The target was ribosomal RNA large subunit methyltransferase H from Deferribacter. Its site comprised a helix rich in lysine and arginine, the neighbouring strand, and a C-terminal region bearing several aromatic side chains.

Target sequence: MRIKIIIGAKITDRNLIELLKKYFKRLEVYHDIELIDFKSSGVESKDINKYKQFSRDCYLVGLDVEGKTMDSVTFAKKYLDNTFKDIAFLIGGADGLPNDLKKECNELFSLSKLTFCHEHALLVLAEQIYRGVMINKGHPYHK

Starting binder sequence: PLSREERARLRAELEAAVEAAYRREARGEDAEEVDREIDRMYDELWRAENGGRPYRMEDLSNFRYRR

In silico complex, binder last:
Amino acid sequence: MRIKIIIGAKITDRNLIELLKKYFKRLEVYHDIELIDFKSSGVESKDINKYKQFSRDCYLVGLDVEGKTMDSVTFAKKYLDNTFKDIAFLIGGADGLPNDLKKECNELFSLSKLTFCHEHALLVLAEQIYRGVMINKGHPYHK
Amino acid sequence: PLSREERARLRAELEAAVEAAYRREARGEDAEEVDREIDRMYDELWRAENGGRPYRMEDLSNFRYRR
Repeated sequence: MRIKIIIGAKITDRNLIELLKKYFKRLEVYHDIELIDFKSSGVESKDINKYKQFSRDCYLVGLDVEGKTMDSVTFAKKYLDNTFKDIAFLIGGADGLPNDLKKECNELFSLSKLTFCHEHALLVLAEQIYRGVMINKGHPYHK
Repeated sequence: PLSREERARLRAELEAAVEAAYRREARGEDAEEVDREIDRMYDELWRAENGGRPYRMEDLSNFRYRR
């Protein structure tokens, strides 16, 4: 399957990039994975168009604190067990996802009731995707 | 450049190493040696598929990679 992560902020922290590279190198063994970052223009309609352009023909999952929470096993089965050909996880920038974009998502997902900055949300999502792939392969850590 | 068979073998070795790293981490063990092996094999496969160019940090953003 193809997994896209689309974030409305540029990723500049070198330590974060190194951690993301670790997860992406591991994940690319199993799936086509793509990270797309872009700087918010400050104009919602332009930002919405960018998210939609990069996520065309994908099942859309918007990350939002008011979205559904779930455990790692449920997350893995729902999103990562070849259920979709193409799935896109959308992460907002400093102002979150535009409200009109959230309405177009197939689902809204929450990592936690806690608020994360977008860079930390990205890192946590990457780890959860990696864990979910390993869960679906039946590895002992979760069994 | 690597042959189709050599790339397939390298991908299988890479998969086994990723699973080994996961198992070590699940047991609370250090996976650093396995991570170095993953990095080496991934970089070798990347160069074979990208004209000898090493994988760089900027390749993470908008990363597109065919297998």

This 67-residue minibinder engaged the site through two helices and a trailing loop. Its first helix lay against target V29, Y30 and the C-terminal region, its second offered acidic side chains to target K25 and R26, and the loop reached across to the strand around target L35. All structures and binding outcomes described here were computed, and none came from an experiment.

## Candidate 1: E19T/Y42K

E19T/Y42K was predicted to bind about as well as the starting design, which remained the running best. In the binder's second helix, K42 replaced the tyrosine's hydrogen bond to target E28 with a salt bridge and stayed against target K25. In the first helix, T19 settled on target H139, which the glutamate had only grazed. Losses elsewhere, including binder D43's salt bridge to target K25, may have offset these gains.

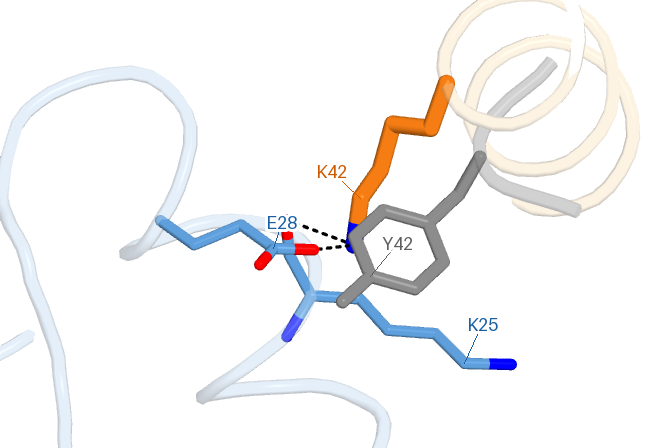
Y42K, with the old side chain in gray, the new one in orange, and target K25 and E28 in blue. Each close-up shows one of several predicted models, with close polar atoms joined by dashes; the text follows the consensus of the predictions, so the two can differ.

## Candidate 2: F63L

The loop mutation F63L left predicted binding essentially unchanged. The phenylalanine had rested on target E28, whereas the smaller leucine only brushed target K10 and D37. The ring's contact with that acidic residue therefore seemed to contribute little.

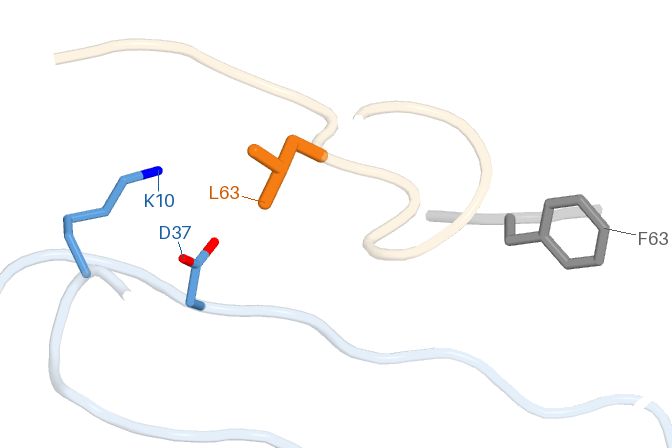
F63L near target K10 and D37, with the old binder laid onto the new pose.

## Candidate 3: F63I

With F63I, predicted binding also stayed about the same. The branched isoleucine gave up target E28 for a glancing contact with target L35, and binder R64 lost its salt bridge to target E34. Neither aliphatic replacement suggested a need for an aromatic ring here.

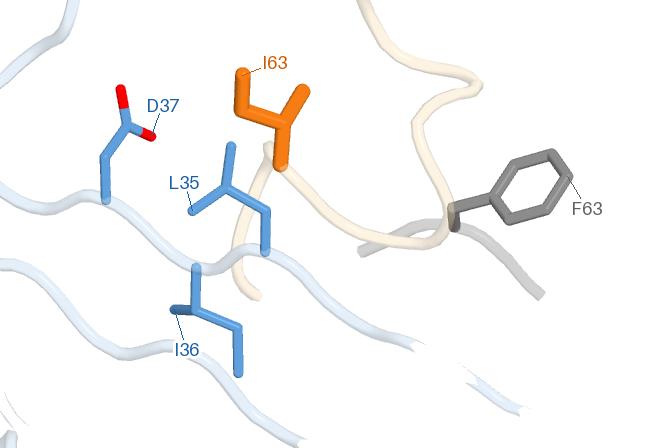
F63I beside target L35, I36 and D37, with the old binder overlaid on the new pose.

## Candidate 4: M57A/N62D

M57A/N62D made no appreciable difference to predicted binding. In the binder's loop, M57 had covered target I17, E18 and K21, which alanine scarcely reached, and D62 lost the asparagine's faint contact with the target strand. The methionine's packing appeared dispensable, although its removal was not tested alone.

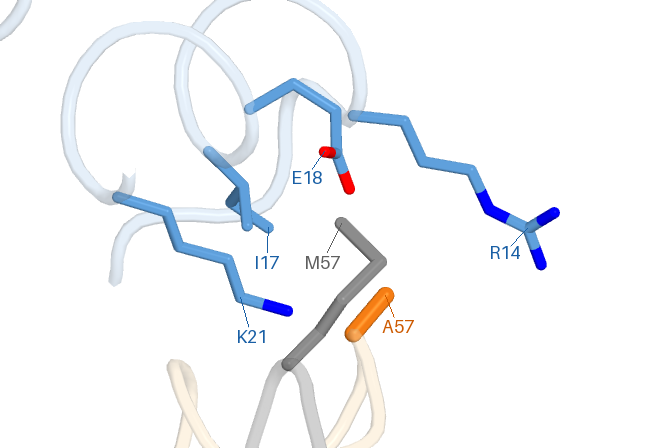
M57A with target R14, I17, E18 and K21.

## Candidate 5: R67T

R67T was predicted to bind neither better nor worse, so the starting design was still the running best. The binder's terminal arginine had formed a hydrogen bond to the backbone of target V29, while threonine found no lasting partner. Chain ends are often mobile, which may explain why the bond mattered so little.

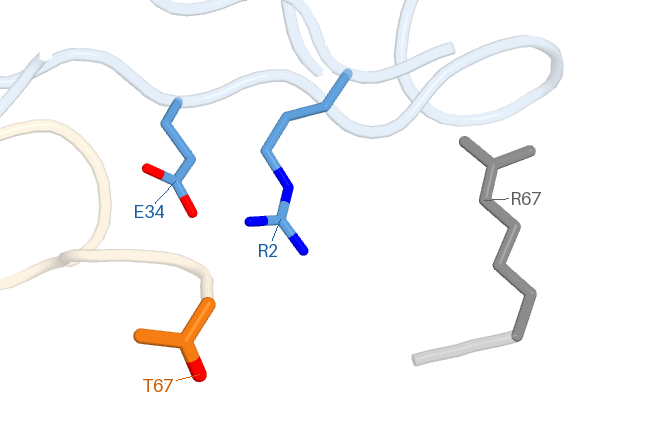
R67T with target R2 and E34, the old binder superimposed on the new pose.

## Candidate 6: Y42F/S61W

Y42F/S61W was predicted to bind better and became the running best. Without the hydroxyl, binder F42 lost the hydrogen bond to target E28 but lay against both that residue and target K25. In the loop, W61 exchanged the serine's hydrogen bond to target D37 for packing against target L35. Binder E15 and E19 also gained hydrogen bonds with target Y30.

Burying nonpolar surface plausibly repaid more than the lost bonds, for which water competes, but the contributions of the two mutations could not be separated.

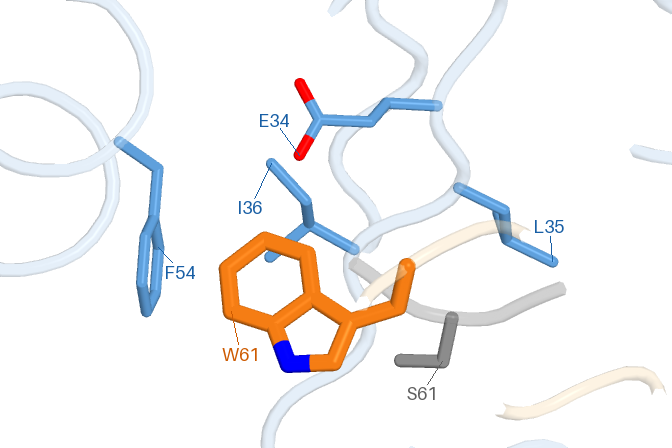
S61W with target E34, L35, I36 and F54, the old binder laid onto the new pose.

## Candidate 7: E19L/R23P

Adding E19L/R23P gave a candidate predicted to bind worse. Both new residues touched target H139, as their predecessors had, and binder P23 also reached target Y141. However, leucine could not keep the glutamate's hydrogen bond to target Y30. Proline lacks a backbone amide hydrogen and may have strained the first helix, so either mutation could have been responsible.

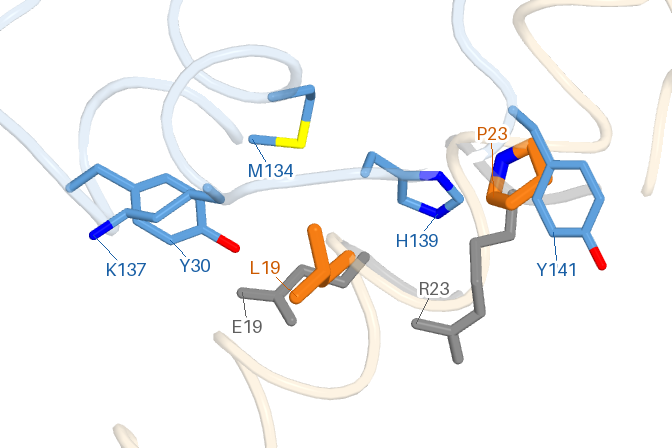
E19L/R23P with target Y30, M134, K137, H139 and Y141.

## Candidate 8: I38V

For I38V, predicted binding was about level with the running best. Isoleucine and valine alike only skimmed target R26 from the second helix, so trimming a methyl group probably removed little of the interface.

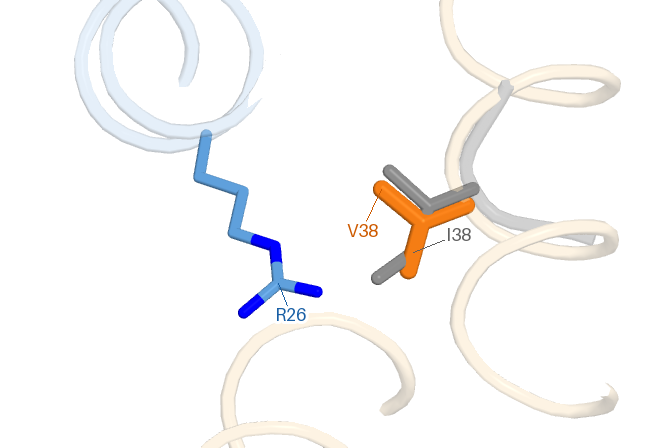
I38V beside target R26.

## Candidate 9: L14F/M57E

The L14F/M57E candidate was predicted to bind better, and both mutations were carried forward. In the first helix, the larger F14 kept the leucine's contact with target V29 and extended to target R26. In the loop, E57 still lay on target I17 but added salt bridges to target R14 and K21, which methionine could not form.

An acid suited these basic neighbours, despite the like charge of nearby target E18. Whether the new charge or the broader packing mattered more remained unresolved.

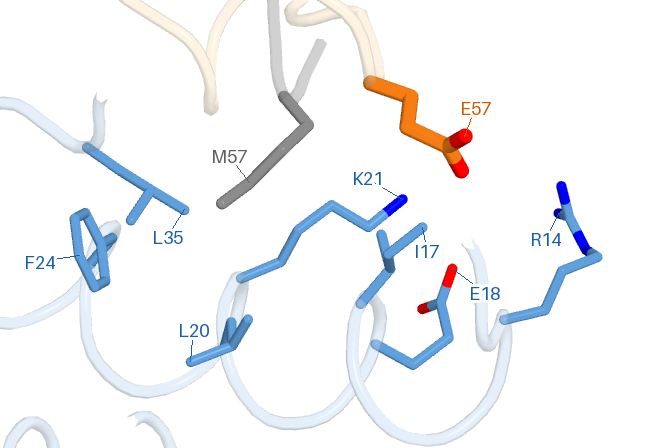
M57E among target residues including R14, I17, E18 and K21.

## Candidate 10: N62G

N62G alone was predicted to bind better and was kept in the running best. The loop asparagine had rested on target E34 and shared a backbone hydrogen bond with target L35, whereas glycine hardly touched either. These local losses did not explain the improvement.

The pose shifted, however. Binder E15 formed side-chain hydrogen bonds to target Y30 and H139, binder R11 bonded to the backbone of target V29, and binder F14 left target R26 and V29. Glycine's flexibility may have let the helices settle more favorably.

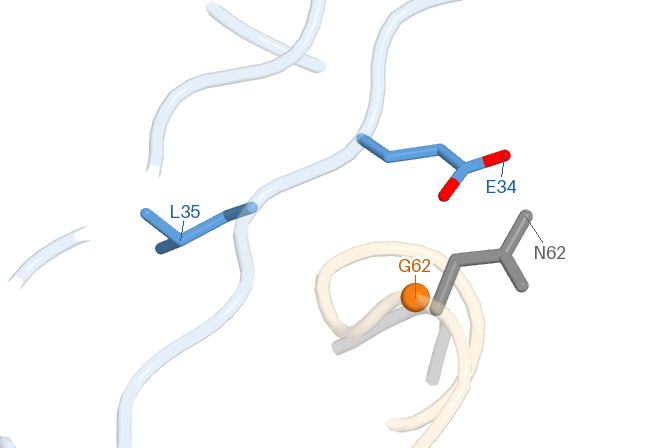
N62G next to target E34 and L35.

## Candidate 11: E15R/E57L

E15R/E57L was predicted to bind far worse. Binder R15 reached the backbone of target V29 but lost the glutamate's hydrogen bonds to target Y30 and H139. Binder L57 retained target I17 while losing target K21 and the salt bridge to target R14. Removing acids and adding a base probably suited this positively charged site poorly, though neither mutation was isolated.

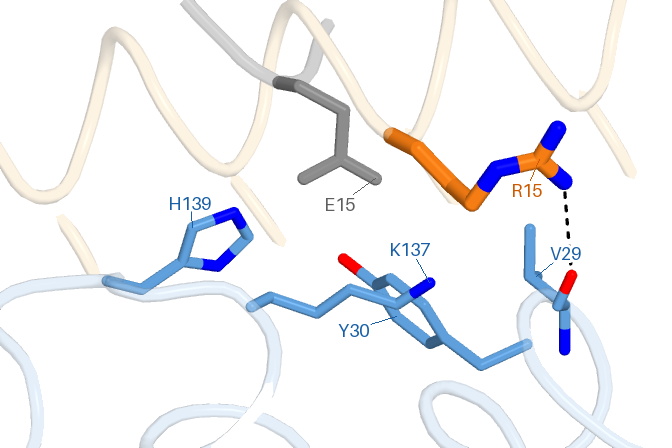
E15R with target V29, Y30, K137 and H139.

## Candidate 12: E15L/Y22D

Predicted binding was also far worse with E15L/Y22D. Binder L15 lay against target V29 and Y30, but its side chain could not make the glutamate's hydrogen bonds. Binder D22 kept contact with target P140 while losing the tyrosine's hydrogen bond to target Y130 and its packing with target Y141. Together, the mutations likely loosened the first helix's hold on the aromatic region.

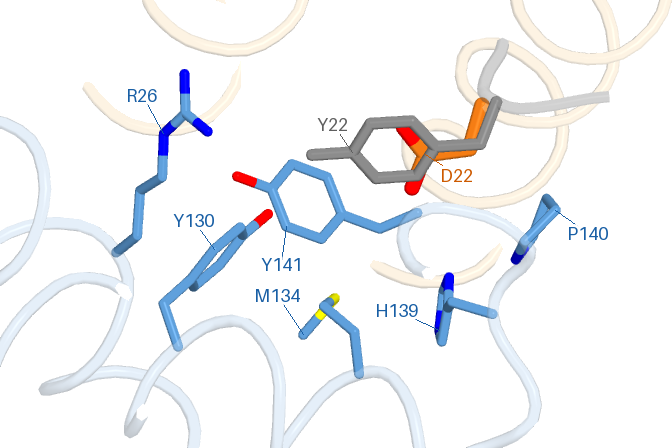
Y22D among target residues including R26, Y130, P140 and Y141.

## Candidate 13: E19A/F63P

E19A/F63P was predicted to bind much like the running best and was not retained. Binder position 19 remained at the fringe of target H139 and P140, while P63 touched target E34 in place of the phenylalanine's contact with target I36. This agreed with the earlier tolerance of position 63.

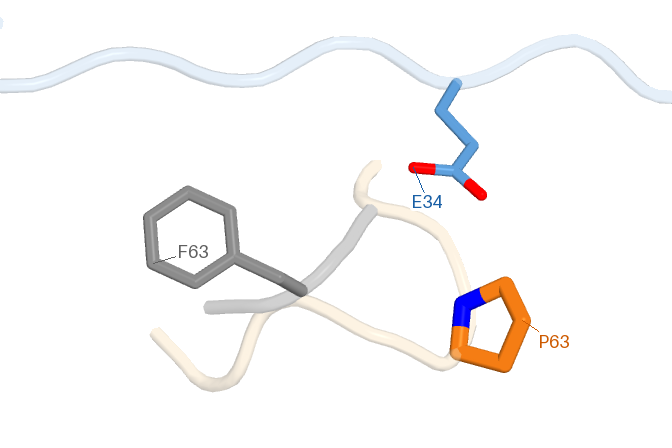
F63P near target E34, with the old binder overlaid on the new pose.

## Candidate 14: R11I/R64H

With R11I/R64H, the design was predicted to bind worse. Binder R11 had lain on target V29 and donated a hydrogen bond to its backbone, but the shorter, nonpolar isoleucine barely reached it. Neither residue at binder position 64 held a stable target contact, making R11I the likelier, though unproven, cause.

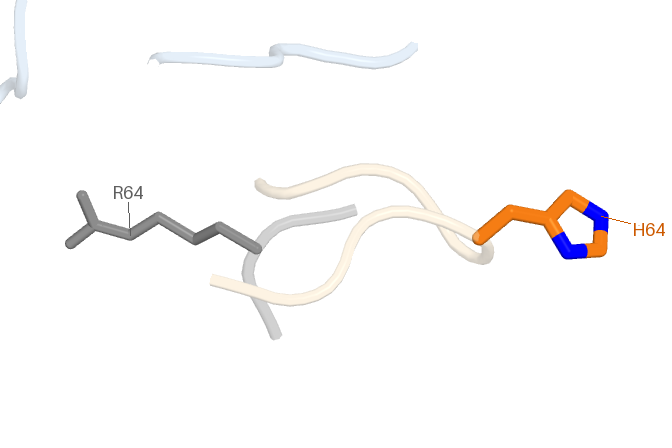
R64H, with the old binder laid onto the new pose and no target residue close enough to draw.

## Candidate 15: D35E/D59G

The prediction for D35E/D59G was far worse binding. In the second helix, D35 had formed salt bridges with target K22 and R26, whereas the longer glutamate kept only the latter. Binder D39 also lost its bridge to target K25. Side-chain length may thus have mattered as well as charge. Although binder D59 had only grazed target E28, glycine there could also have unsettled the loop.

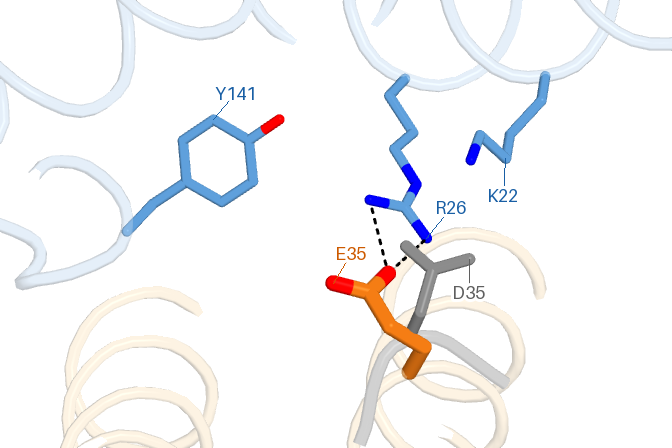
D35E with target K22, R26 and Y141.

## Candidate 16: E15D/G62N

E15D/G62N produced no clear change in predicted binding and was not adopted. Binder D15 preserved the hydrogen bonds to target Y30 and H139 and added a salt bridge to target K137, while the restored N62 had no persistent target contact. Aspartate may have compensated for losing glycine, or glycine may have mattered less in this setting.

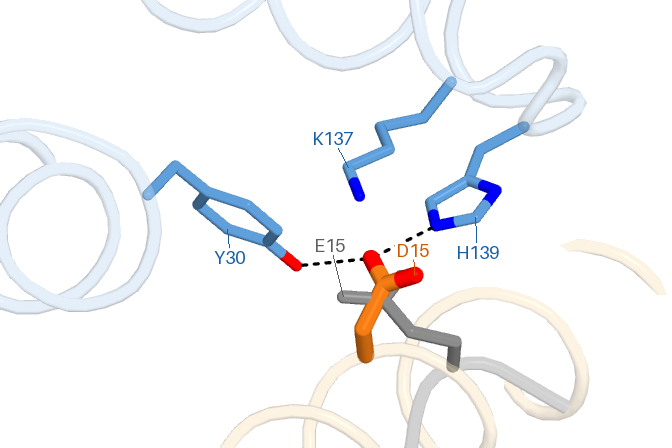
E15D with target Y30, K137 and H139.

## Candidate 17: E19A

On its own, E19A was predicted to bind about as well as the running best. Alanine, like glutamate, made only marginal contact with target H139 and P140, suggesting that this first-helix acid was unnecessary in the shifted pose.

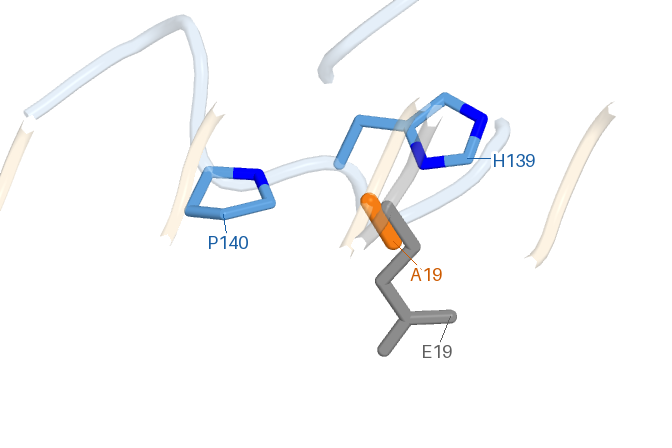
E19A beside target H139 and P140.

## Candidate 18: E19D/Y22R

The E19D/Y22R candidate was predicted to bind worse. Binder D19 stayed peripheral. Binder R22 still lay against target P140 and Y141, but it lost the tyrosine's hydrogen bond to target Y130 and brought positive charge close to target R26. Given the tolerance of alanine at position 19, Y22R was the more probable cause.

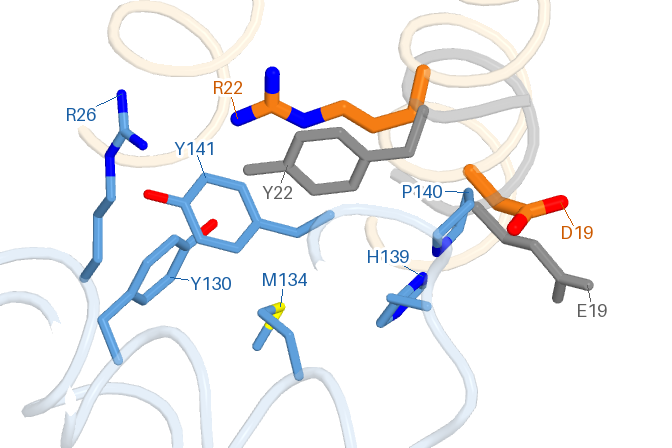
E19D/Y22R with target R26, Y130, M134, H139, P140 and Y141.

## The final design and the preferences of the site

The overall best was candidate 10, which carried L14F/Y42F/M57E/S61W/N62G. It was predicted to bind far better than the starting design, and its interface was modelled with confidence.

Final binder sequence: PLSREERARLRAEFEAAVEAAYRREARGEDAEEVDREIDRMFDELWRAENGGRPYREEDLWGFRYRR

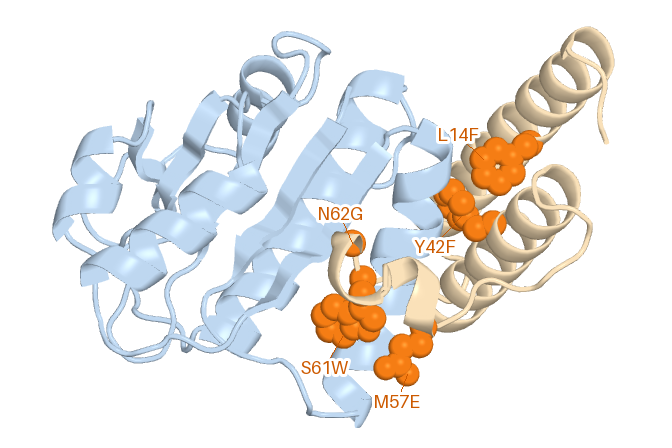
The final complex, with the target in pale blue, the binder in pale orange, and side chains that differ from the start as orange spheres.

The predictions favored acids facing the target's basic helix, with binder D35, D39 and D43 opposite target K22, K25 and R26, and binder E57 paired with target R14. Along the first helix, they favored a long hydrogen-bond donor at position 11 for the backbone of target V29, a carboxylate at 15 for target Y30 and H139, and tyrosine at 22 for target Y130, P140 and Y141.

Nonpolar packing completed the modelled interface. Binder F42 sat among target R26, V29, Y30 and Y130, while binder L60 and W61 covered the surface around target L35. Glycine was favored at binder position 62 when tested alone, and positions 19, 38, 63 and 67 tolerated at least some replacements.

The predictions argued against losing the acid at binder position 15, replacing Y22 with a charged residue, making position 11 nonpolar, placing proline at 23, or lengthening D35 alongside glycine at 59. Each of these cautions rested on paired mutations, so the share of any single change remained an inference.